# A nanobody against the strands and helix of cysteine dioxygenase

This site on cysteine dioxygenase from Rhodanobacteraceae posed a mixed chemical problem. Its strands and neighbouring helix placed hydrophobic side chains among acids and histidines, so a binder had to cover greasy surface without leaving polar groups unpaired.

Target sequence: MYDALTPSIRAWSKRILQTIDACVRDHKQVDVDNVVSALSSVATWPGCPQSGMLFSAPITPAYRRIPLGVGTARNYEALLILWPPGHATPLHDHDGLWGMEFVLDGVLEVESFQLCPQPPVHLEHDHSLVVGVGDHIAFSQADYAHRCRNLSKTRQALSLHVYGGELNCYRSFTHDDGQWFSEFHRTTRDEATST

Starting nanobody (VHH): QVQLVESGGGVVQTGDSLMLSCTVSGHISSINYMGWFRQTPRKQREFVAAIKRNSHMTIYGNSVKGRFTVSRDNAKNMVYLRMNSLKPEDTAVYFCAVSFTGGNYIVRPERVDYWGQGTQVTVSS

Computed backbone of the complex, before any changes:
């Protein structure tokens, strides 16, 4: 499946990995703003995919996490997320990793929360964003959670995600009768493409 | 340098609407985000709303979402805050704020590169 990405998308992906590598190489603490700045024009780079043109052949619309690669020191991962019309994530965290999400096609709504570290678990809604092509979100603190939604009822969306490690697990959160609850999840991914 | 001049503050009643304006002048080509913060005497500056200069991306603080609208007119180098359904807790000095390219989006005071002088909004009960 992922060997079927077009050559231009594979070149675009390689440029992303090389760019992130240059930003994170030999740093104990990654400057998230530096990585954001280096990727700020990613949607204008040659070969940037659209949601309907991601593979050489048509695919069925589904929520998919498509891996692009992992850093040489395994200190970041990059992936694409394909969003069916109207798809929403649960409110979730990122296992304490920093991250950033660039919209490549379509529009996402992001509701950002602050996760309070002391038990019992609770979250406070901080701000909301509407993020279109060429725009991004980023977070650098472990106390961050968010909920994302494709705003279109009829069109797919596509986003580039970069996390400060392999995001293998996360928590989701629900609020019921004045109490917060959390649930642990393992991340699923489509099979990795060739390097 | 960038200079920011707010206008439109005043005294209003609970439930009223008010529109703030900010004139942006100087070296504007580096500006990425334009927006509004507010401050009461006992608190640090609170993010209100922002808009990206070169896109339609908007950001709203939780306390104002659904009541306030940020907008811009790049031809006039203006950013606006329309405040509807005003409450006494909206009483504050409102500051126009900008941040440059190379930073993340402007939801914390530490990300602000230039501040306006502020305009007082007072909402009576």
């Amino acid at each position: 499946m992922y060997d079927a990405l077009t050559p231009s998308i594979r070149a675009w992906s390689k440029r992303i990995l090389q760019t992130i590598d240059a930003c994170v190489r030999d740093h104990k603490q990654v400057d998230v703003d530096n990585v954001v700045s280096a990727l700020s024009s990613v949607a204008t780079w040659p070969g940037c995919p659209q949601s309907g043109m991601l593979f050489s052949a048509p695919i069925t619309p589904a929520y998919r996490r498509i891996p692009l690669g992992v850093g040489t020191a395994r200190n970041y991962e990059a992936l694409l997320i394909l969003w069916p019309p109207g798809h929403a994530t649960p409110l979730h965290d990122h296992d304490g990793l920093w991250g950033m999400e660039f919209v490549l096609d379509g529009v996402l709504e992001v509701e950002s929360f602050q996760l309070c570290p002391q038990p019992p678990v609770h979250l406070e809604h901080d701000h909301s964003l509407v993020v279109g092509v060429g725009d991004h979100i980023a977070f650098s603190q472990a106390d961050y959670a968010h909920r994302c939604r494709n705003l279109s009822k009829t069109r797919q969306a596509l986003s580039l995600h970069v996390y400060g490690g392999e995001l293998n697990c996360y928590r989701s959160f629900t609020h019921d009768d004045g109490q917060w609850f959390s649930e642990f999840h393992r991340t699923t991914r489509d099979e990795a493409t060739s390097t | 340098q960038v200079q920011l001049v707010e206008s439109g503050g005043g005294v209003v009643q609970t439930g009223d609407s008010l529109m703030l304006s900010c004139t942006v002048s100087g070296h504007i080509s580096s500006i990425n985000y334009m927006g509004w913060f507010r401050q009461t005497p006992r608190k640090q500056r609170e993010f209100v709303a922002a808009i990206k200069r070169n896109s339609h991306m908007t950001i709203y603080g939780n306390s104002v979402k659904g009541r306030f609208t940020v907008s811009r007119d790049n031809a006039k180098n203006m950013v606006y805050l329309r405040m509807n359904s005003l409450k006494p807790e909206d009483t504050a000095v409102y500051f126009c704020a900008v941040s440059f390219t190379g930073g993340n989006y402007i939801v914390r005071p530490e990300r602000v590169d230039y501040w306006g002088q502020g305009t007082q909004v007072t909402v009576s009960s």

All structures and binding outcomes here were computed, and none was measured. Numbering ran sequentially along each chain, without an antibody scheme. Each trial made one replacement in the baseline, the best design so far.

## CDR3 between strand and helix

Trial 1 made Y105W in the binder's CDR3, where tyrosine hydrogen-bonded to target H127 and lay against H127, L129 and I137. If tested, it was expected to come out behind the baseline. Tryptophan instead met target V32, A138 and F139 and hydrogen-bonded to D33, which apparently did not repay the lost strand contacts.

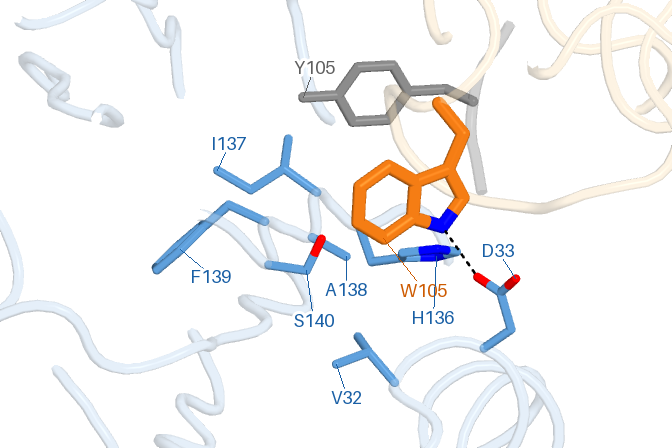
Y105W, with the old side chain gray, the new one orange, and target residues including V32, D33, A138 and F139 blue. Each close-up shows one of several predicted models, with close polar atoms joined by dashes; the text goes by what most predictions agree on, which may be fewer bonds.

Trial 2, V107N, replaced a valine resting on target H127. The replacement was worth a look, because it severely impaired predicted binding. Asparagine could not be placed reliably, so the loss of a compact hydrophobic contact was only a tentative explanation.

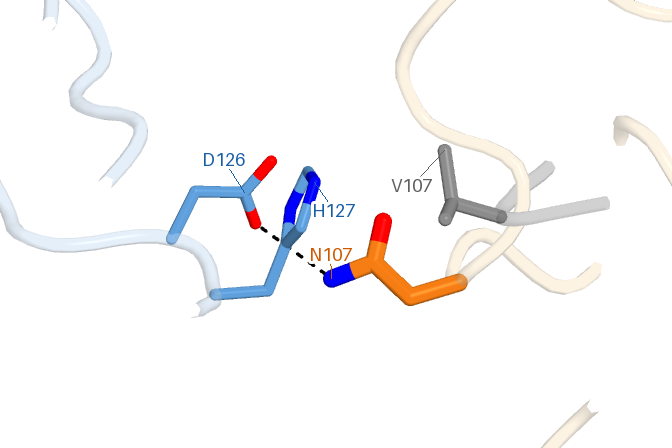
V107N beside target D126 and H127.

Trial 3, G103T, added a side chain where glycine had only grazed target S37. Put simply, the binder was predicted to stick more tightly, and this became the baseline. Threonine settled against target V36 and H136, probably filling empty space. Its neighbours shifted too: binder N104 gained target L129 and I137, while binder Y105 left those residues and H127.

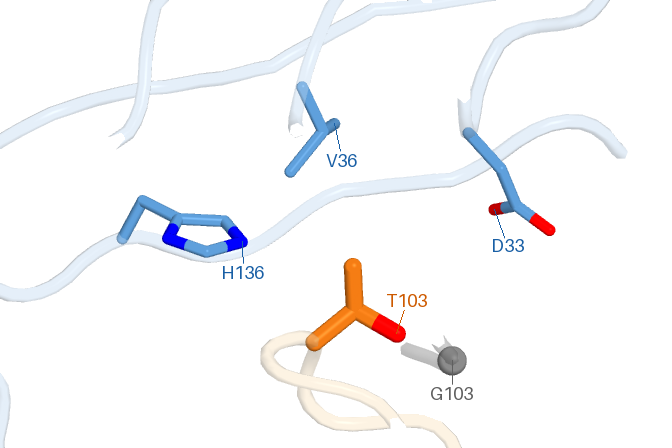
G103T near target D33, V36 and H136, with the old binder laid onto the new pose.

Trial 4, Y105F, removed the hydroxyl from a tyrosine that now hydrogen-bonded to target D33. Introducing it left predicted affinity about the same, and tyrosine stayed. Phenylalanine lay against target V32, D33, A138 and F139, and binder T101 bonded to D33. These gains may have offset the lost tyrosine bond and a lost backbone bond between binder T58 and target V130.

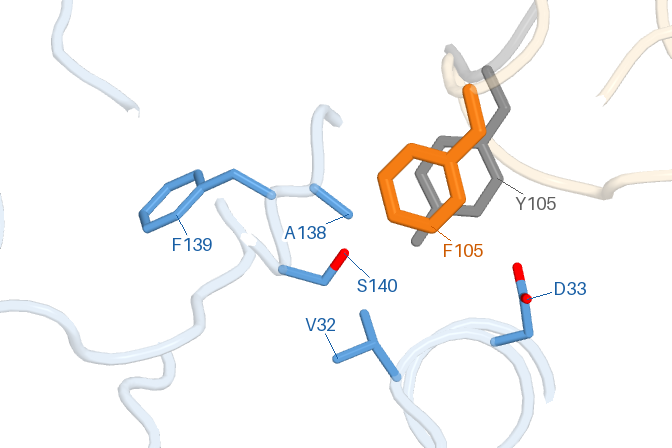
Y105F among target V32, D33, A138 and F139.

## The CDR2 strand pairing and the helix face

Trial 5, T58E, changed a CDR2 residue whose backbone paired with that of target V130. Following the replacement, the modelled complex showed greatly impaired binding. That bond survived, but the backbone bond from binder N62 to target D126 disappeared, as did packing by binder M57 and N104 on target V131 and L129, respectively. A long, charged side chain probably suited this strand less than a small, β-branched one.

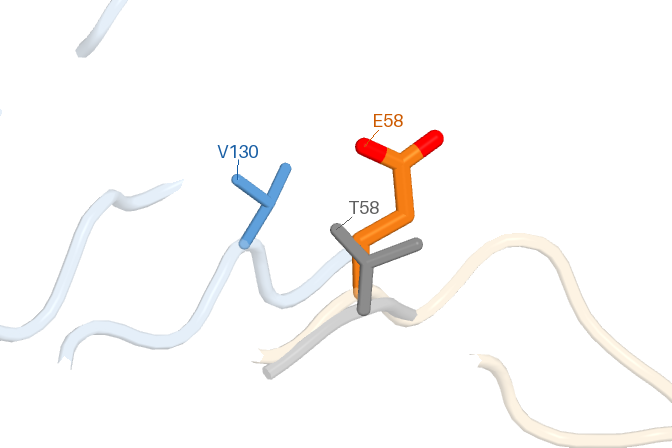
T58E beside target V130.

Trial 6, G102L, replaced a CDR3 glycine that only brushed target H136. In a test, it was expected to finish ahead of the baseline, and it was carried forward. Leucine reached target S37 on the helix and its backbone bonded to H136, while binder T103 gained target A138. Added surface coverage and a less flexible loop could both have helped.

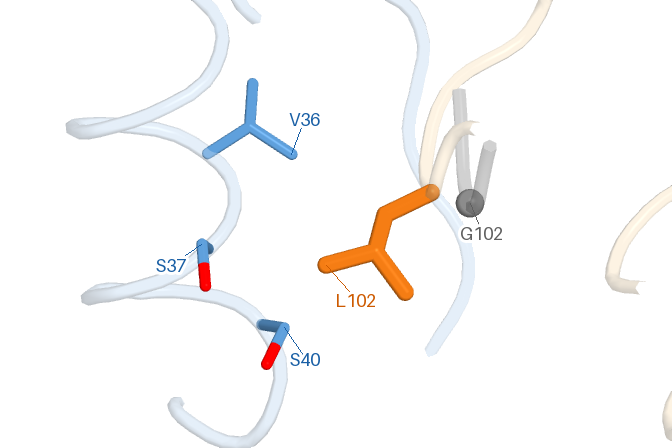
G102L beside target V36, S37 and S40.

Trial 7, M57F, changed a CDR2 methionine lying across target L129, V131 and D135. It merited attention because it sharply weakened predicted binding. Phenylalanine kept those partners and added target V130, but binder T58 lost its backbone bond there. The rigid ring may have strained a fit that flexible methionine could accommodate.

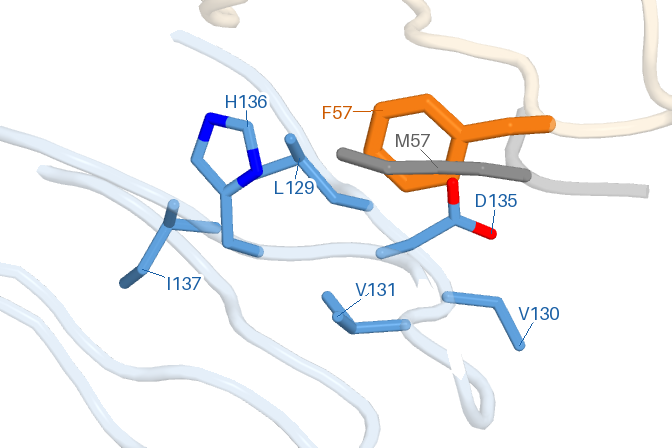
M57F against target L129, V130, V131 and D135.

## CDR1 and the strand-facing side of CDR3

Trial 8, Y33H, altered a binder CDR1 tyrosine in marginal contact with target H136. Introducing histidine greatly decreased computed affinity. It made no lasting target contact, while binder M57 lost its packing on target V131 and binder Y105 its packing on target D33. The larger, less polar ring may have supported the neighbouring loops.

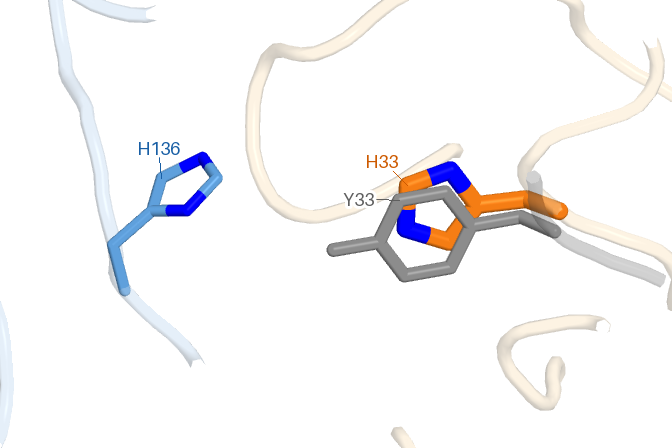
Y33H near target H136.

Trial 9, N104S, shortened a CDR3 asparagine that lay against target L129 and I137 and hydrogen-bonded to the backbone of A138. Put simply, the binder was predicted to stick far less tightly. Serine held none of these contacts, probably because it was too short to reach.

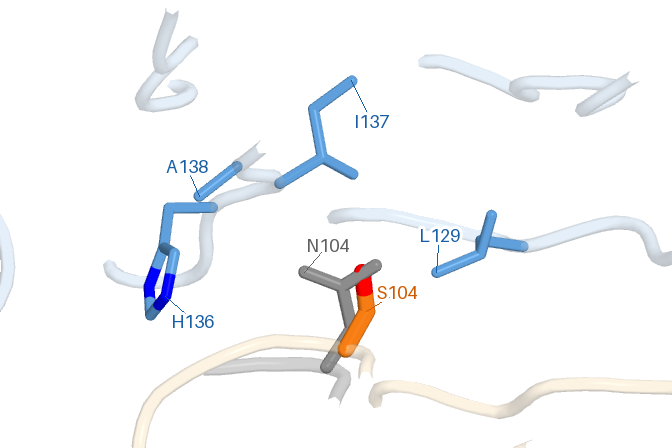
N104S near target L129, H136, I137 and A138.

Trial 10, S30G, changed a CDR1 serine with no persistent target partner. Introducing glycine left predicted affinity essentially unchanged, and serine was retained. Glycine found no partner either, consistent with a position outside the interface.

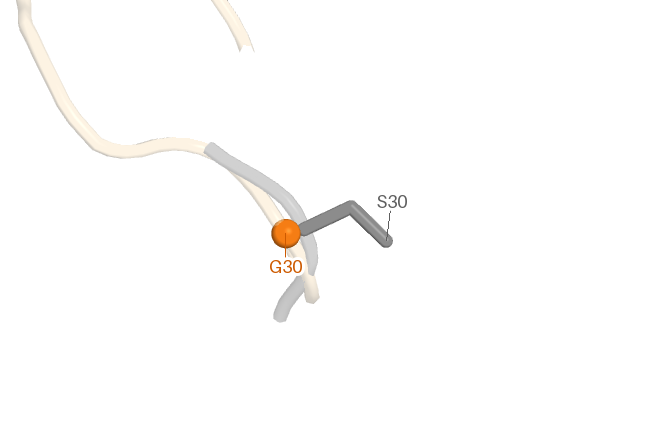
S30G, with no target residue close enough to be drawn.

Trial 11, V107L, enlarged the valine against target H127. Following this replacement, the complex showed much poorer predicted binding. Leucine still touched H127 and its backbone bonded to target D126, but the salt bridge from binder R111 to target D33 was lost, along with binder Y105's packing there. The extra bulk may have displaced CDR3. Taken with V107N, this suggested that both size and hydrophobicity mattered.

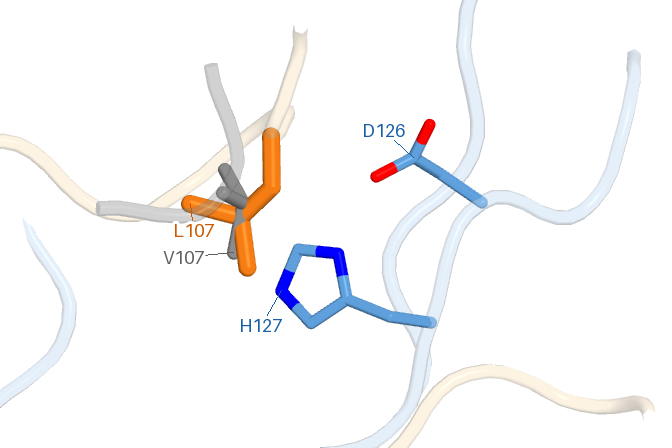
V107L beside target D126 and H127.

Trial 12, Y33F, returned to the binder tyrosine that skimmed target H136. If tested, it was expected to finish about level with the baseline, which stayed unchanged. Phenylalanine had no stable target contact, and binder M57 again lost target V131, so that loss alone could not explain the histidine result. The six-membered ring seemed to matter more than its hydroxyl.

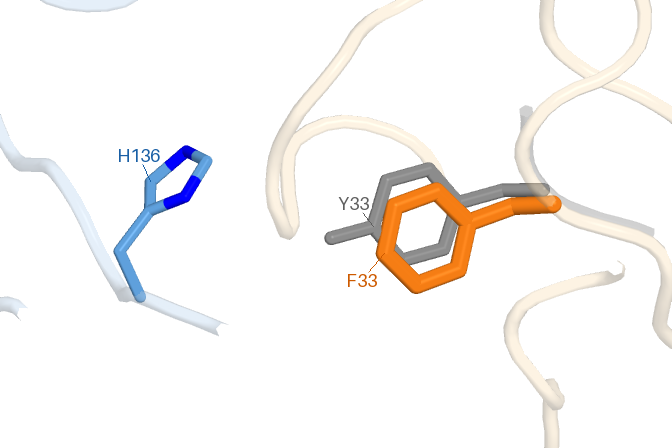
Y33F near target H136.

## The CDR3 tip around target D33 and A138

Trial 13, Y105H, replaced the tyrosine that both leaned on and hydrogen-bonded to target D33. It was worth noting because it impaired modelled binding. Histidine scarcely reached D33, suggesting that the smaller, more polar ring supplied neither the bond nor compensating hydrophobic contact.

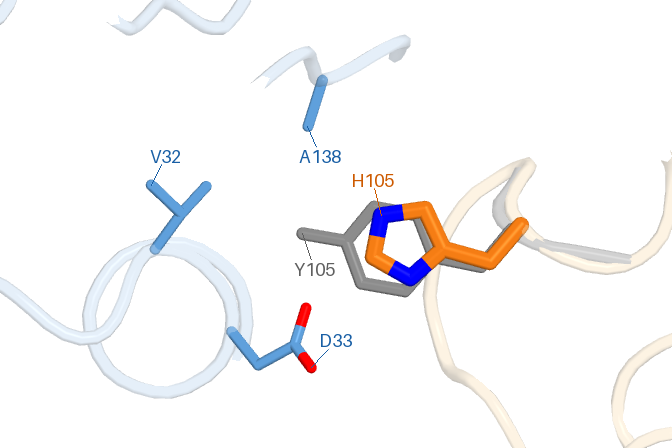
Y105H near target V32, D33 and A138.

Trial 14, T103L, replaced a threonine that touched target H136 and A138, hydrogen-bonding to the former and to the latter's backbone. Put simply, the binder was predicted to stick about as before, and threonine stayed. Leucine met target V32 and A138, and binder T101 and L102 bonded to target D33. These gains may have balanced the loss of threonine's bonds and of backbone pairing at binder T58, Y60 and N62.

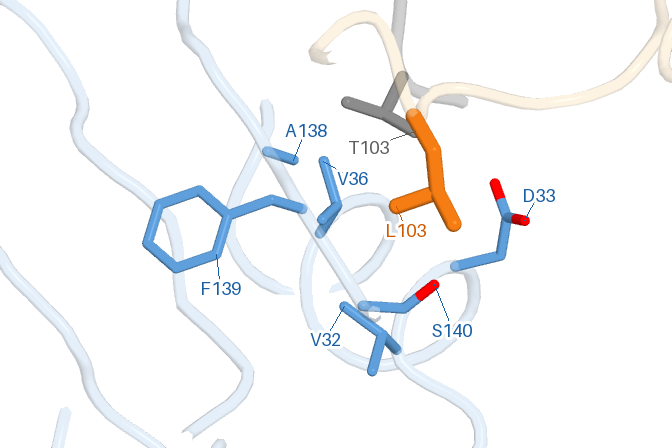
T103L near target V32, D33, V36 and A138, with the old binder laid onto the new pose.

Trial 15 repeated Y105W, this time replacing a tyrosine whose only partner was target D33. Introducing tryptophan increased predicted affinity, and it entered the baseline. It kept a hydrogen bond to D33 while spreading over target V32, A138 and F139. In trial 1, similar contacts had come at the cost of tyrosine's hold on target H127, L129 and I137. With binder L102 and T103 present, that hold was already gone and N104 covered the target's L129 and I137, which probably explained the reversal.

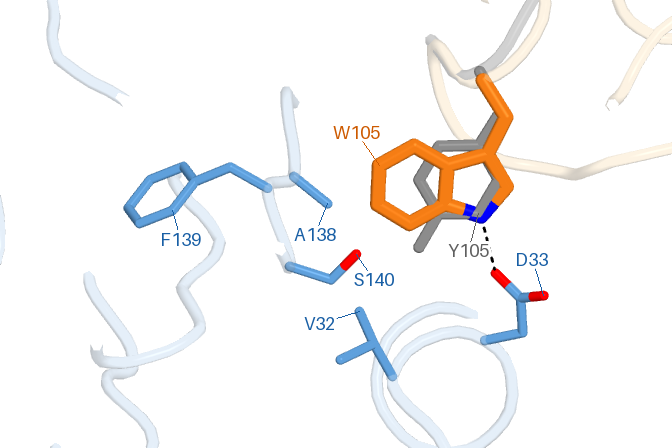
Y105W among target V32, D33, A138 and F139.

## The strand edge at target V130

Trial 16, T58V, exchanged a hydroxyl for a methyl on the residue backbone-paired with target V130. Following the replacement, the complex showed roughly unchanged predicted binding, and threonine was kept. Valine preserved the bond and added packing against V130. Set beside T58E, this suggested that a compact, uncharged, branched shape mattered more than the hydroxyl.

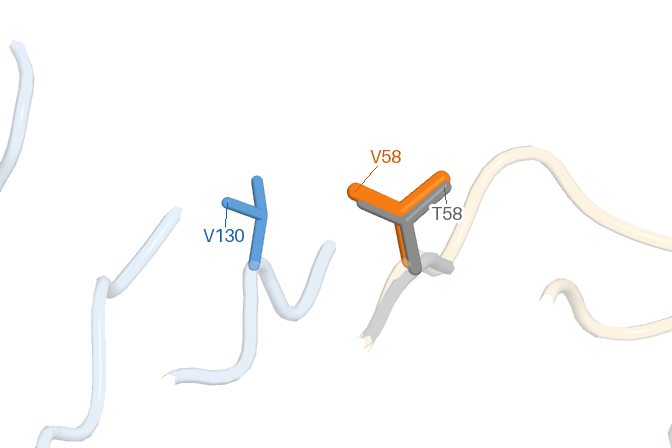
T58V beside target V130.

## The whole interface

The best design carried G102L, G103T and Y105W. Its predicted binding was far better than the starting nanobody's, and its interface was modelled with confidence.

Final sequence: QVQLVESGGGVVQTGDSLMLSCTVSGHISSINYMGWFRQTPRKQREFVAAIKRNSHMTIYGNSVKGRFTVSRDNAKNMVYLRMNSLKPEDTAVYFCAVSFTLTNWIVRPERVDYWGQGTQVTVSS

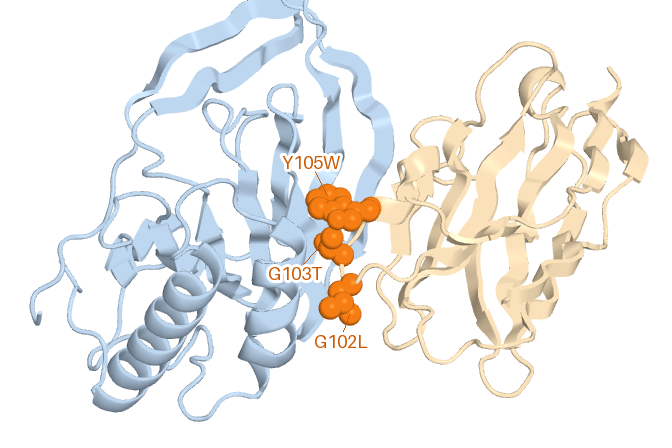
The final complex, with the target pale blue, the binder pale orange and the side chains changed from the start as orange spheres.

The predictions favored a binder that paired its backbone at positions 58, 60 and 62 with target V130, S128 and D126. Around this pairing, binder K52, K65 and R111 formed salt bridges with target D135, E109 and D33, respectively, although those basic residues were never varied.

In the binder's CDR3, they favored leucine over glycine at 102, threonine or leucine at 103, asparagine at 104 and valine at 107. Tryptophan at 105 combined hydrophobic coverage with a hydrogen bond, but was preferred only in the loop already changed at 102 and 103. Elsewhere they favored flexible methionine at 57, β-branched threonine or valine at 58, and tyrosine or phenylalanine at 33, while 30 accepted serine or glycine. They argued against phenylalanine at 57, glutamate at 58, histidine at 33 or 105, shortening 104 to serine, and either polar asparagine or bulkier leucine at 107.